Designing a nanobody against a small CPxCG-related zinc finger protein

The site on this target, a small CPxCG-related zinc finger protein from Coriobacteriia, poses a mixed chemical problem. Its strands and loops present backbone groups, aromatic rings and charged side chains close together, and a binder has to replace the water around each with a suitable partner. All structures and changes in binding described here come from computed models of the interface, and none is measured.

Target sequence: MAKTTGFSQLTCDRCGETIYATDNAPAAQSWRDVQRYTADGTAISRLLCPACNASYRDMAQKQDAAFGDFMAKREGEEE

Starting nanobody: QVQLVESGGGSVQAGGSLRLSCAASGSTSSISVMAWFRQAPGKGREGVAVIGKTAMSSDAVKGRFTISQDNAKNTLYLQMNSLKPEDTAMYYCAAIVGRLLSRFRVTDDTMNYWGQGTQVTVSS

The predicted pose of the binder on its target:
């Protein structure tokens, strides 16, 4: 098998930040693939830079709370 | 189509400097990434430096080689300082055209266009 040497290019799907990295570079390892399903069941995937991932996680924590409230609330239990 | 022509190669003693140029012509507005690769005799072709929105040099040449470009002239450069005998190789300019995926490998297998190469020989 031929050994290929080169670079990885990463582009943030939210803000457009672009970096190059060699294999297993620490900076590249802080980038995250975020996978979600839409309400219609469509799978989507986005690559986020560290800053956009931090913002995403803050939003996701609020969504976790809202989802938890939804799962705990039963119709007719409270006004 | 894109055409790439390298120049600036030659022979130099260790510790010396060279500047390689790559003139791009044709549909140059479609170029998204440019890079320098090198191939020493009996070795595989390896990436040396890459430039797009940002730039990077490989670990082997980091701190010694700098990639840059002049968009007004459609010209890519490689400034090579502190040259060593192990830098002896054929140096190639290469380009990728079009839109890239969010995660993309820049390797000899993914480049769309190549120049003919320019020889760099570093003697001790």
């Amino acid at each position: 098998m031929a050994k290929t040497t080169g670079f990885s290019q990463l582009t943030c799907d939210r803000c457009g930040e672009t970096i190059y990295a060699t294999d297993n570079a620490p900076a590249a390892q802080s980038w995250r693939d975020v996978q979600r399903y839409t309400a219609d069941g469509t799978a989507i995937s986005r690559l986020l830079c560290p800053a956009c991932n931090a913002s995403y996680r803050d939003m996701a924590q609020k969504q976790d709370a809202a989802f938890g409230d939804f799962m705990a609330k039963r119709e007719g239990e409270e006004e | 189509q894109v055409q790439l022509v390298e120049s600036g190669g030659g022979s130099v003693q260790a510790g010396g400097s060279l500047r390689l140029s790559c003139a791009a012509s044709g549909s140059t507005s479609s170029i998204s990434v440019m890079a320098w690769f090198r191939q020493a005799p009996g070795k595989g072709r390896e990436g040396v430096a890459v430039i797009g929105k940002t730039a990077m040099s490989s670990d082997a040449v980091k701190g010694r080689f700098t990639i840059s470009q002049d968009n007004a002239k459609n010209t890519l450069y490689l400034q090579m300082n502190s040259l060593k005998p192990e830098d002896t190789a054929m140096y190639y300019c290469a380009a990728i055209v079009g839109r890239l995926l969010s995660r993309f490998r820049v390797t000899d297998d993914t480049m769309n266009y190549w120049g003919q190469g320019t020889q760099v020989t570093v003697s001790s």

Residues are numbered sequentially along each chain, without an antibody numbering scheme. At the start, the binder's CDR2 loop lies against target Phe7, Thr18 and Tyr20. Its CDR3 loop pairs with the target backbone from Phe7 to Thr11 and reaches target Asp13, Asp23 and Asp33. Each variant is made from, and compared with, the best design so far, called the template.

1. Should Thr54Gly and Ile96Val be made, recognition of the target is predicted to improve. In CDR2, Thr54 grazes target Thr18, Ile19 and Tyr20, whereas glycine grazes only Tyr20. Position 96 in CDR3 has no lasting contact either way. Binder Lys53 gains a backbone hydrogen bond to target Tyr20, while binder Arg105 loses its hydrogen bond to target Ser8. Glycine may let CDR2 settle differently, but neither substitution is tested alone. Both enter the template.

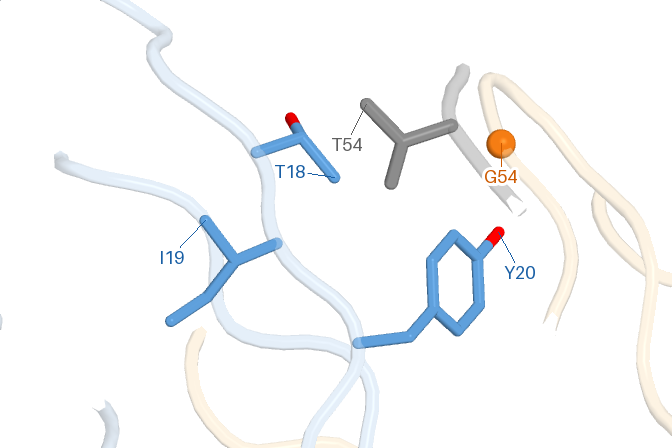
Thr54Gly, with the old side chain in gray, the new residue in orange, and target Thr18, Ile19 and Tyr20 in blue. In every panel, a dashed line is a polar contact in that particular model; the text counts only contacts that most of the models share.

2. If the binder takes on Ala55Ser, its predicted engagement with the target is preserved. Both side chains at this CDR2 position only brush target Tyr20, and the added hydroxyl finds no hydrogen-bond partner on the target. The template keeps alanine.

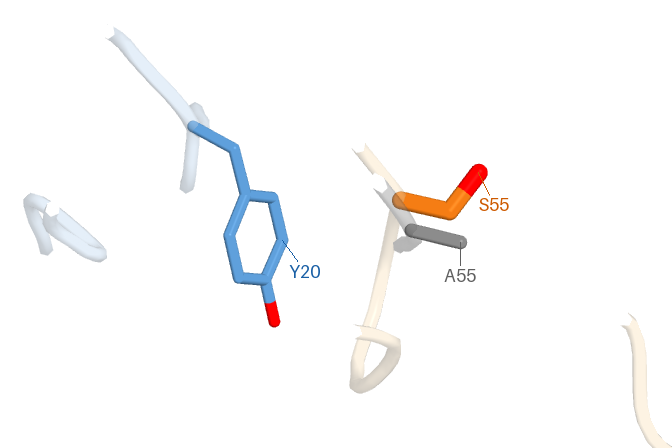
Ala55Ser beside target Tyr20.

3. Of the two, the template and the Met56Tyr variant, the better predicted binder is the variant. Methionine in CDR2 spreads across target Phe7, Tyr20, Ala21 and Thr22, while tyrosine rests on just Phe7 and Tyr20. A flat, rigid ring plausibly fits this aromatic pair better than a flexible chain does, even though it reaches fewer residues. Tyr56 is carried forward.

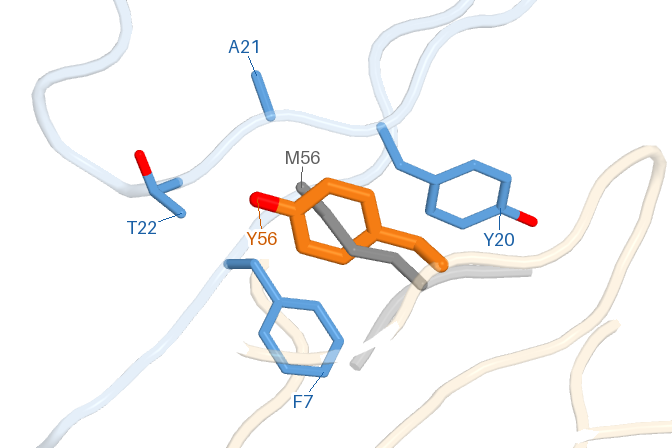
Met56Tyr with target Phe7, Tyr20, Ala21 and Thr22.

4. Here is the call for Tyr56Ala with Arg105Thr: predicted binding is sharply down. Alanine still meets target Tyr20 but no longer reaches Phe7. In CDR3, threonine trades the salt bridge with target Asp23 for a hydrogen bond to target Ser8. The lost ring contact and the lost charge pair could each contribute, and the template stands.

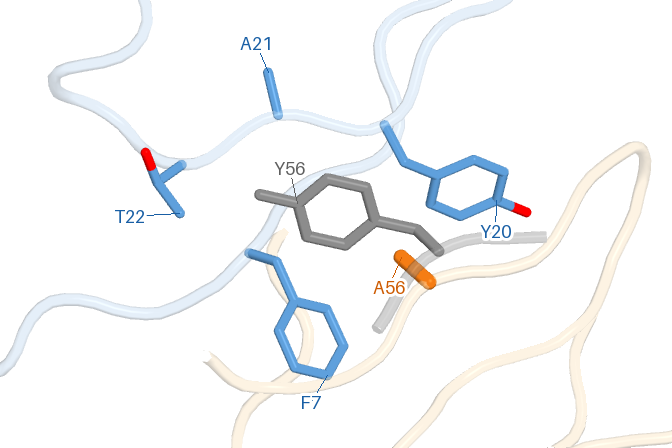
Tyr56Ala with target Phe7, Tyr20, Ala21 and Thr22.

5. The complex formed by the binder bearing Ala55Ser and Arg99Ser is expected to be about as tight as the template's. Ser55 makes only glancing contact with target Tyr20, and position 99 in CDR3 has no regular partner as arginine or serine. Neither substitution is retained.

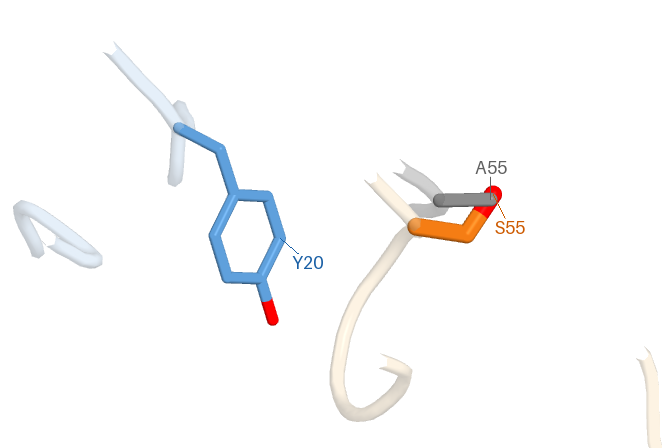
Ala55Ser and target Tyr20.

6. The Arg99Ser variant brings no predicted gain or loss. Tested alone, this position again makes no stable contact with the target, which suggests that its positive charge contributes little despite the acidic residues in the site. The template keeps Arg99.

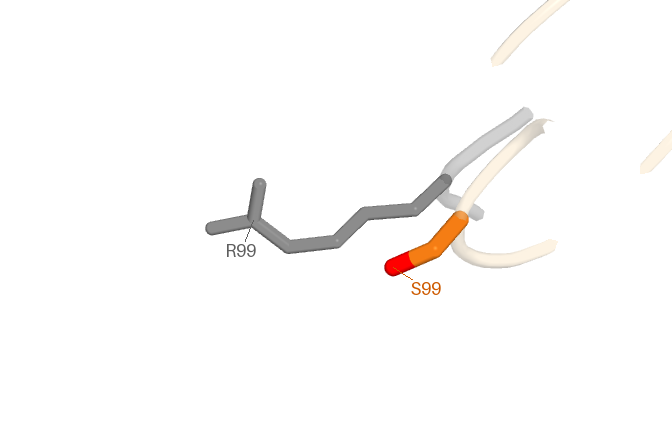
Arg99Ser, with no target residue near enough to be drawn.

7. Should Gly54Ser be made, modelled recognition continues essentially unaltered. Serine turns a light touch on target Tyr20 into a backbone hydrogen bond, but neighbouring binder Lys53 stops resting against target Thr18. The gain and the loss may cancel. Gly54 stays.

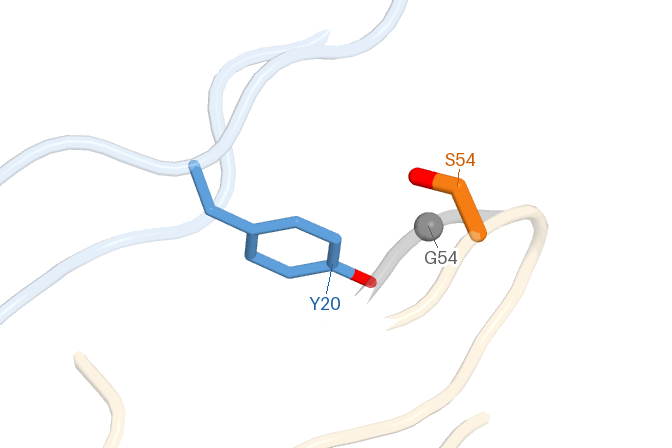
Gly54Ser beside target Tyr20.

8. If the binder takes on Lys53Arg and Val106Ile, its engagement is expected to be preserved. Arginine in CDR2 lies against target Thr18 as lysine does. Isoleucine in CDR3 keeps both the backbone hydrogen bond and the packing that valine has with target Phe7. These conservative substitutions reproduce the existing contacts and are not adopted.

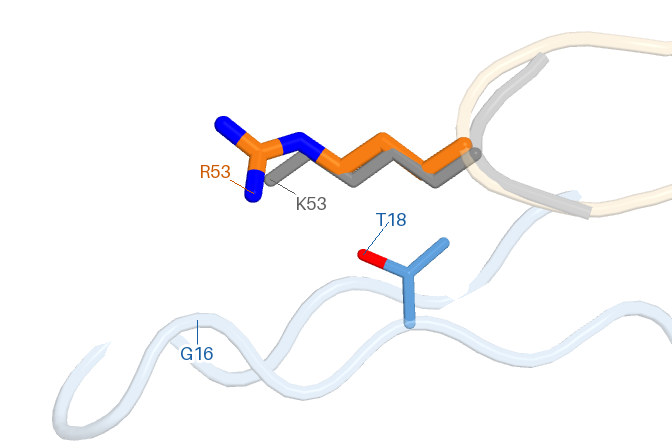
Lys53Arg with target Gly16 and Thr18.

9. Between the template and the variant with Tyr56Trp and Phe104Ile, the better predicted binder is the template, by a wide margin. Tryptophan still covers target Phe7 and Tyr20, and isoleucine in CDR3 still pairs with the backbone of target Gln9. Elsewhere, binder Ser58 leaves target Phe7, binder Lys53 picks up target Gln9 and Thr11, and binder Thr107 meets target Gly6. These shifts hint that the loops are displaced, but the contacts do not clearly explain so large a loss or identify the substitution responsible. Both are set aside.

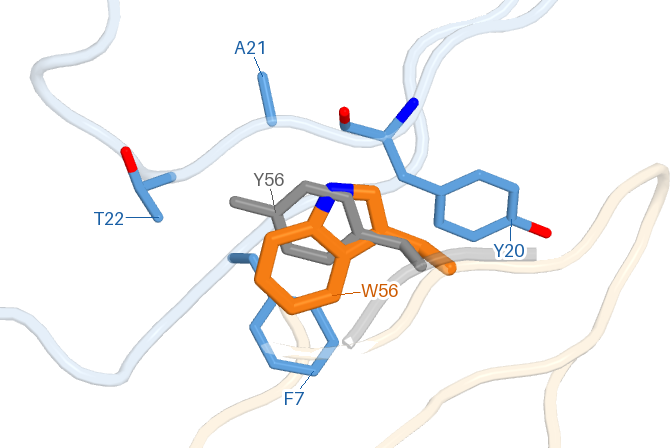
Tyr56Trp with target Phe7, Tyr20, Ala21 and Thr22.

10. The call for Leu101Ser with Asn112Asp is that computed binding is flat. Neither CDR3 position holds on to the target before or after, which probably explains why removing a hydrophobic side chain and adding a negative charge make little difference. The template is unchanged.

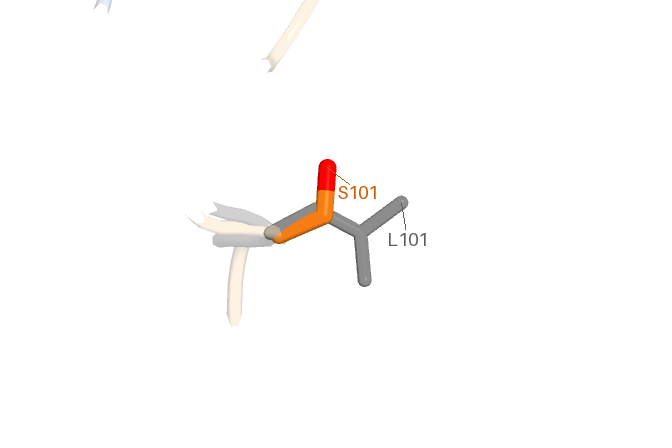
Leu101Ser, with no target residue near enough to be drawn.

11. The complex formed by the binder bearing Val33Leu and Thr107Asp is predicted to be tighter than the template's. In CDR1, valine skims target Gln9, and the longer leucine also brushes Tyr20. In CDR3, threonine has no regular partner, while aspartate just reaches target Lys3. Better filling near the ring and attraction to the lysine are both plausible, but these faint contacts leave the cause uncertain. Both substitutions join the template.

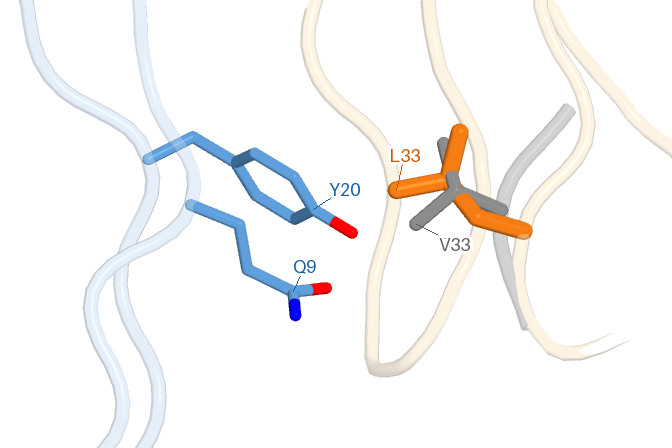
Val33Leu with target Gln9 and Tyr20.

12. The variant with Arg103Asn and Arg105Leu is one to drop, with far weaker predicted binding. In CDR3, Arg103 lies along target Leu10 and Leu47 and forms a salt bridge with target Asp33. Asparagine keeps only Leu10 and adds a hydrogen bond to target Ser8. Leucine at 105 removes a like-charge approach to target Lys3, but gives up the Asp23 salt bridge and merely skims the surface. Losing both charge pairs probably outweighs any compensation.

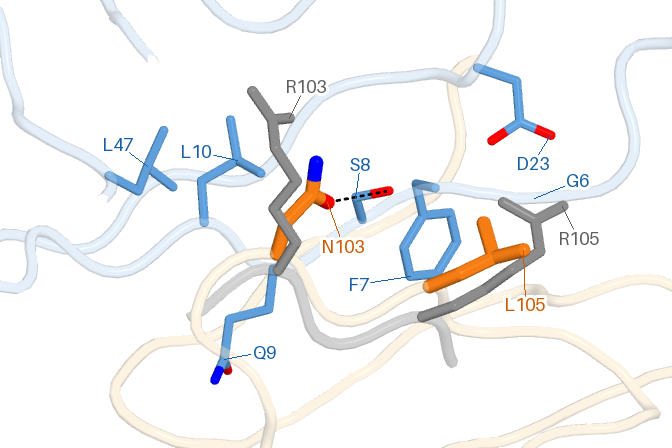
Arg103Asn and Arg105Leu with target residues including Ser8, Leu10, Asp23 and Leu47.

13. Should Val50Phe and Arg105Leu be made, recognition is predicted to deteriorate greatly. Phenylalanine in CDR2 contacts target Phe7 and Tyr20 as valine does, but binder Gly52 loses its backbone hydrogen bond to Tyr20, perhaps through crowding. Leu105 rests on target Gly6 and cannot pair with Asp23. Either change could be costly, and neither is kept.

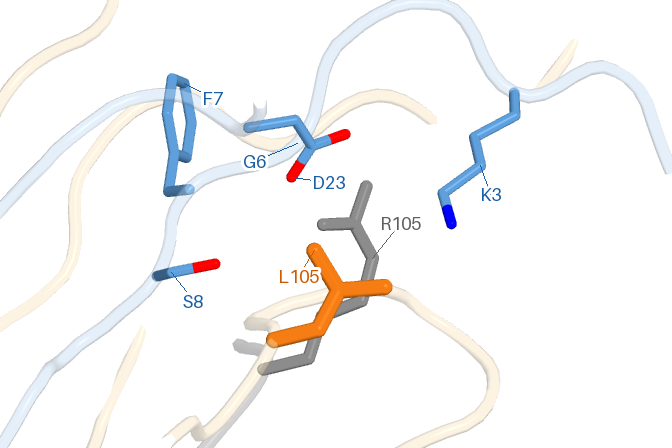
Arg105Leu with target Lys3, Gly6, Phe7, Ser8 and Asp23.

14. If the binder takes on Leu33His and Arg105Trp, its predicted engagement is severely impaired. In the template, Leu33 grazes target Gln9 and Tyr20, and Arg105 pairs with target Asp23. The variant cannot be placed reliably on the target, so its contacts are unknown. Tryptophan lacks the charge for that salt bridge, though histidine may also contribute to the loss. The template stands.

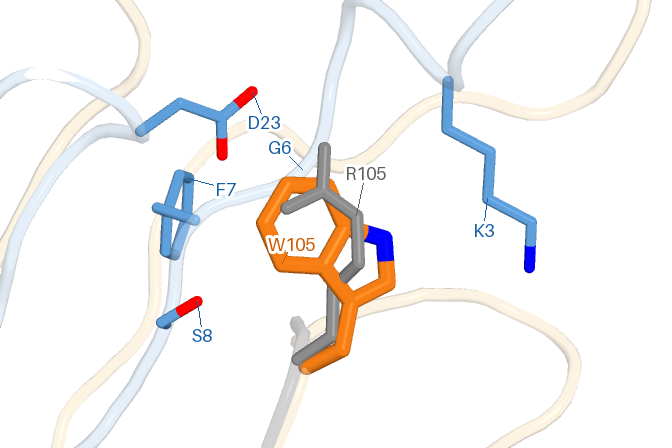
Arg105Trp with target Lys3, Gly6, Phe7, Ser8 and Asp23.

15. Of the template and the variant with Ala55Ser and Leu100Ile, neither is predicted to bind appreciably better. Position 55 remains at the fringe of target Tyr20, and either isomer at position 100 in CDR3 only brushes target Gln9. Such marginal contacts seem insensitive to small changes, and the template stays as it is.

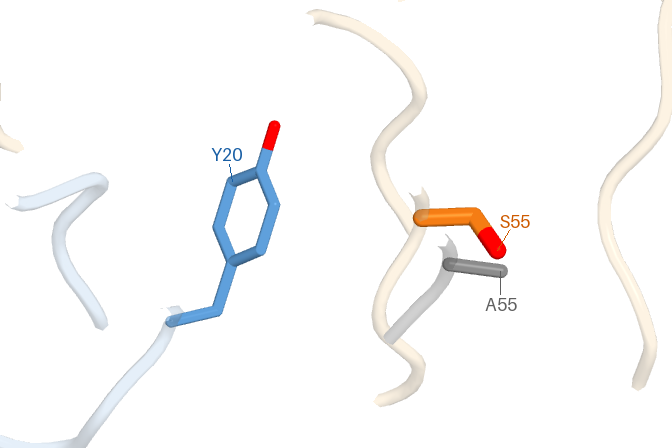
Ala55Ser next to target Tyr20.

16. Here is the call for Gly52Pro with Arg103His: modelled binding is steeply down. Proline, which restricts the backbone and has no amide hydrogen, loses the CDR2 glycine's backbone hydrogen bond to target Tyr20 and only grazes Gln9. Histidine keeps target Leu10 and hydrogen-bonds to Ser8, but loses Leu47 and the salt bridge with target Asp33. Both loops lose contacts, so their shares in the result cannot be separated. Neither substitution is adopted.

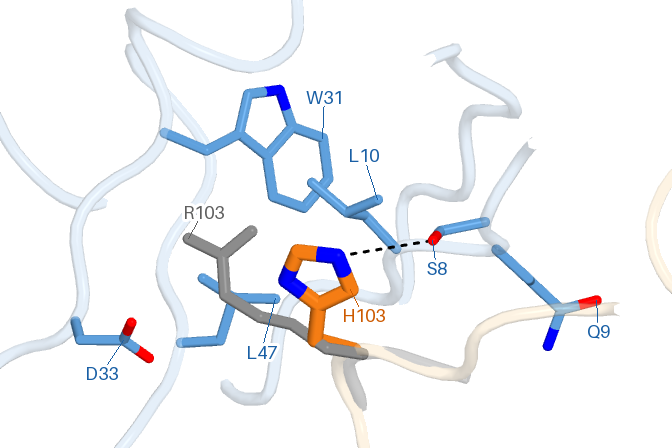
Arg103His with target Ser8, Gln9, Leu10, Trp31, Asp33 and Leu47.

The best design overall is variant 11, which carries Val33Leu, Thr54Gly, Met56Tyr, Ile96Val and Thr107Asp. It is predicted to bind far better than the starting nanobody, and its interface is modelled with confidence.

Final sequence: QVQLVESGGGSVQAGGSLRLSCAASGSTSSISLMAWFRQAPGKGREGVAVIGKGAYSSDAVKGRFTISQDNAKNTLYLQMNSLKPEDTAMYYCAAVVGRLLSRFRVDDDTMNYWGQGTQVTVSS

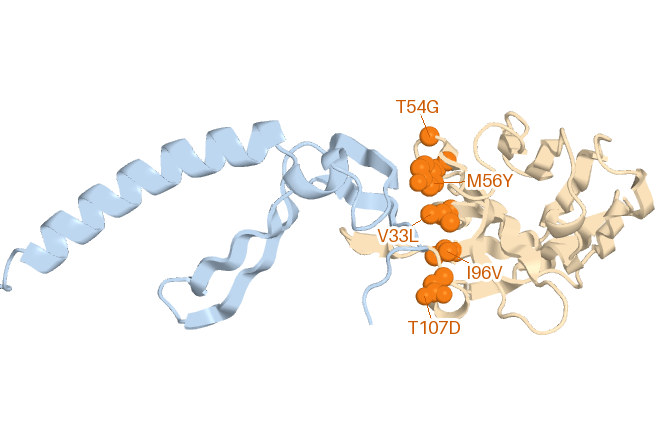
The final complex, with the target in pale blue, the binder in pale orange, and side chains that differ from the start as orange spheres.

The predictions favor a binder that covers target Phe7 and Tyr20 with CDR2. Tyrosine at binder position 56 is the only improvement isolated on its own. It works alongside a compact Val50 and Gly52, whose backbone bonds to target Tyr20. Glycine or serine suits position 54, while Leu33 and Asp107 are supported as a pair.

In CDR3, the favored design pairs the backbones of Ser102, Phe104 and Val106 with target Thr11, Gln9 and Phe7. It also keeps long, positive side chains at 103 and 105 to reach target Asp33 and Asp23. Every variant that replaces either arginine has far weaker predicted binding, although each carries two substitutions. Binder positions 53, 55, 99, 100, 101, 106 and 112 tolerate the substitutions tried.

With the same caution about paired changes, the predictions argue against proline at 52, phenylalanine at 50, histidine at 33, alanine at 56, and tryptophan at 56 together with isoleucine at 104. They favor a closely fitted ring on the target's aromatic pair, intact backbone pairing, and both arginine salt bridges.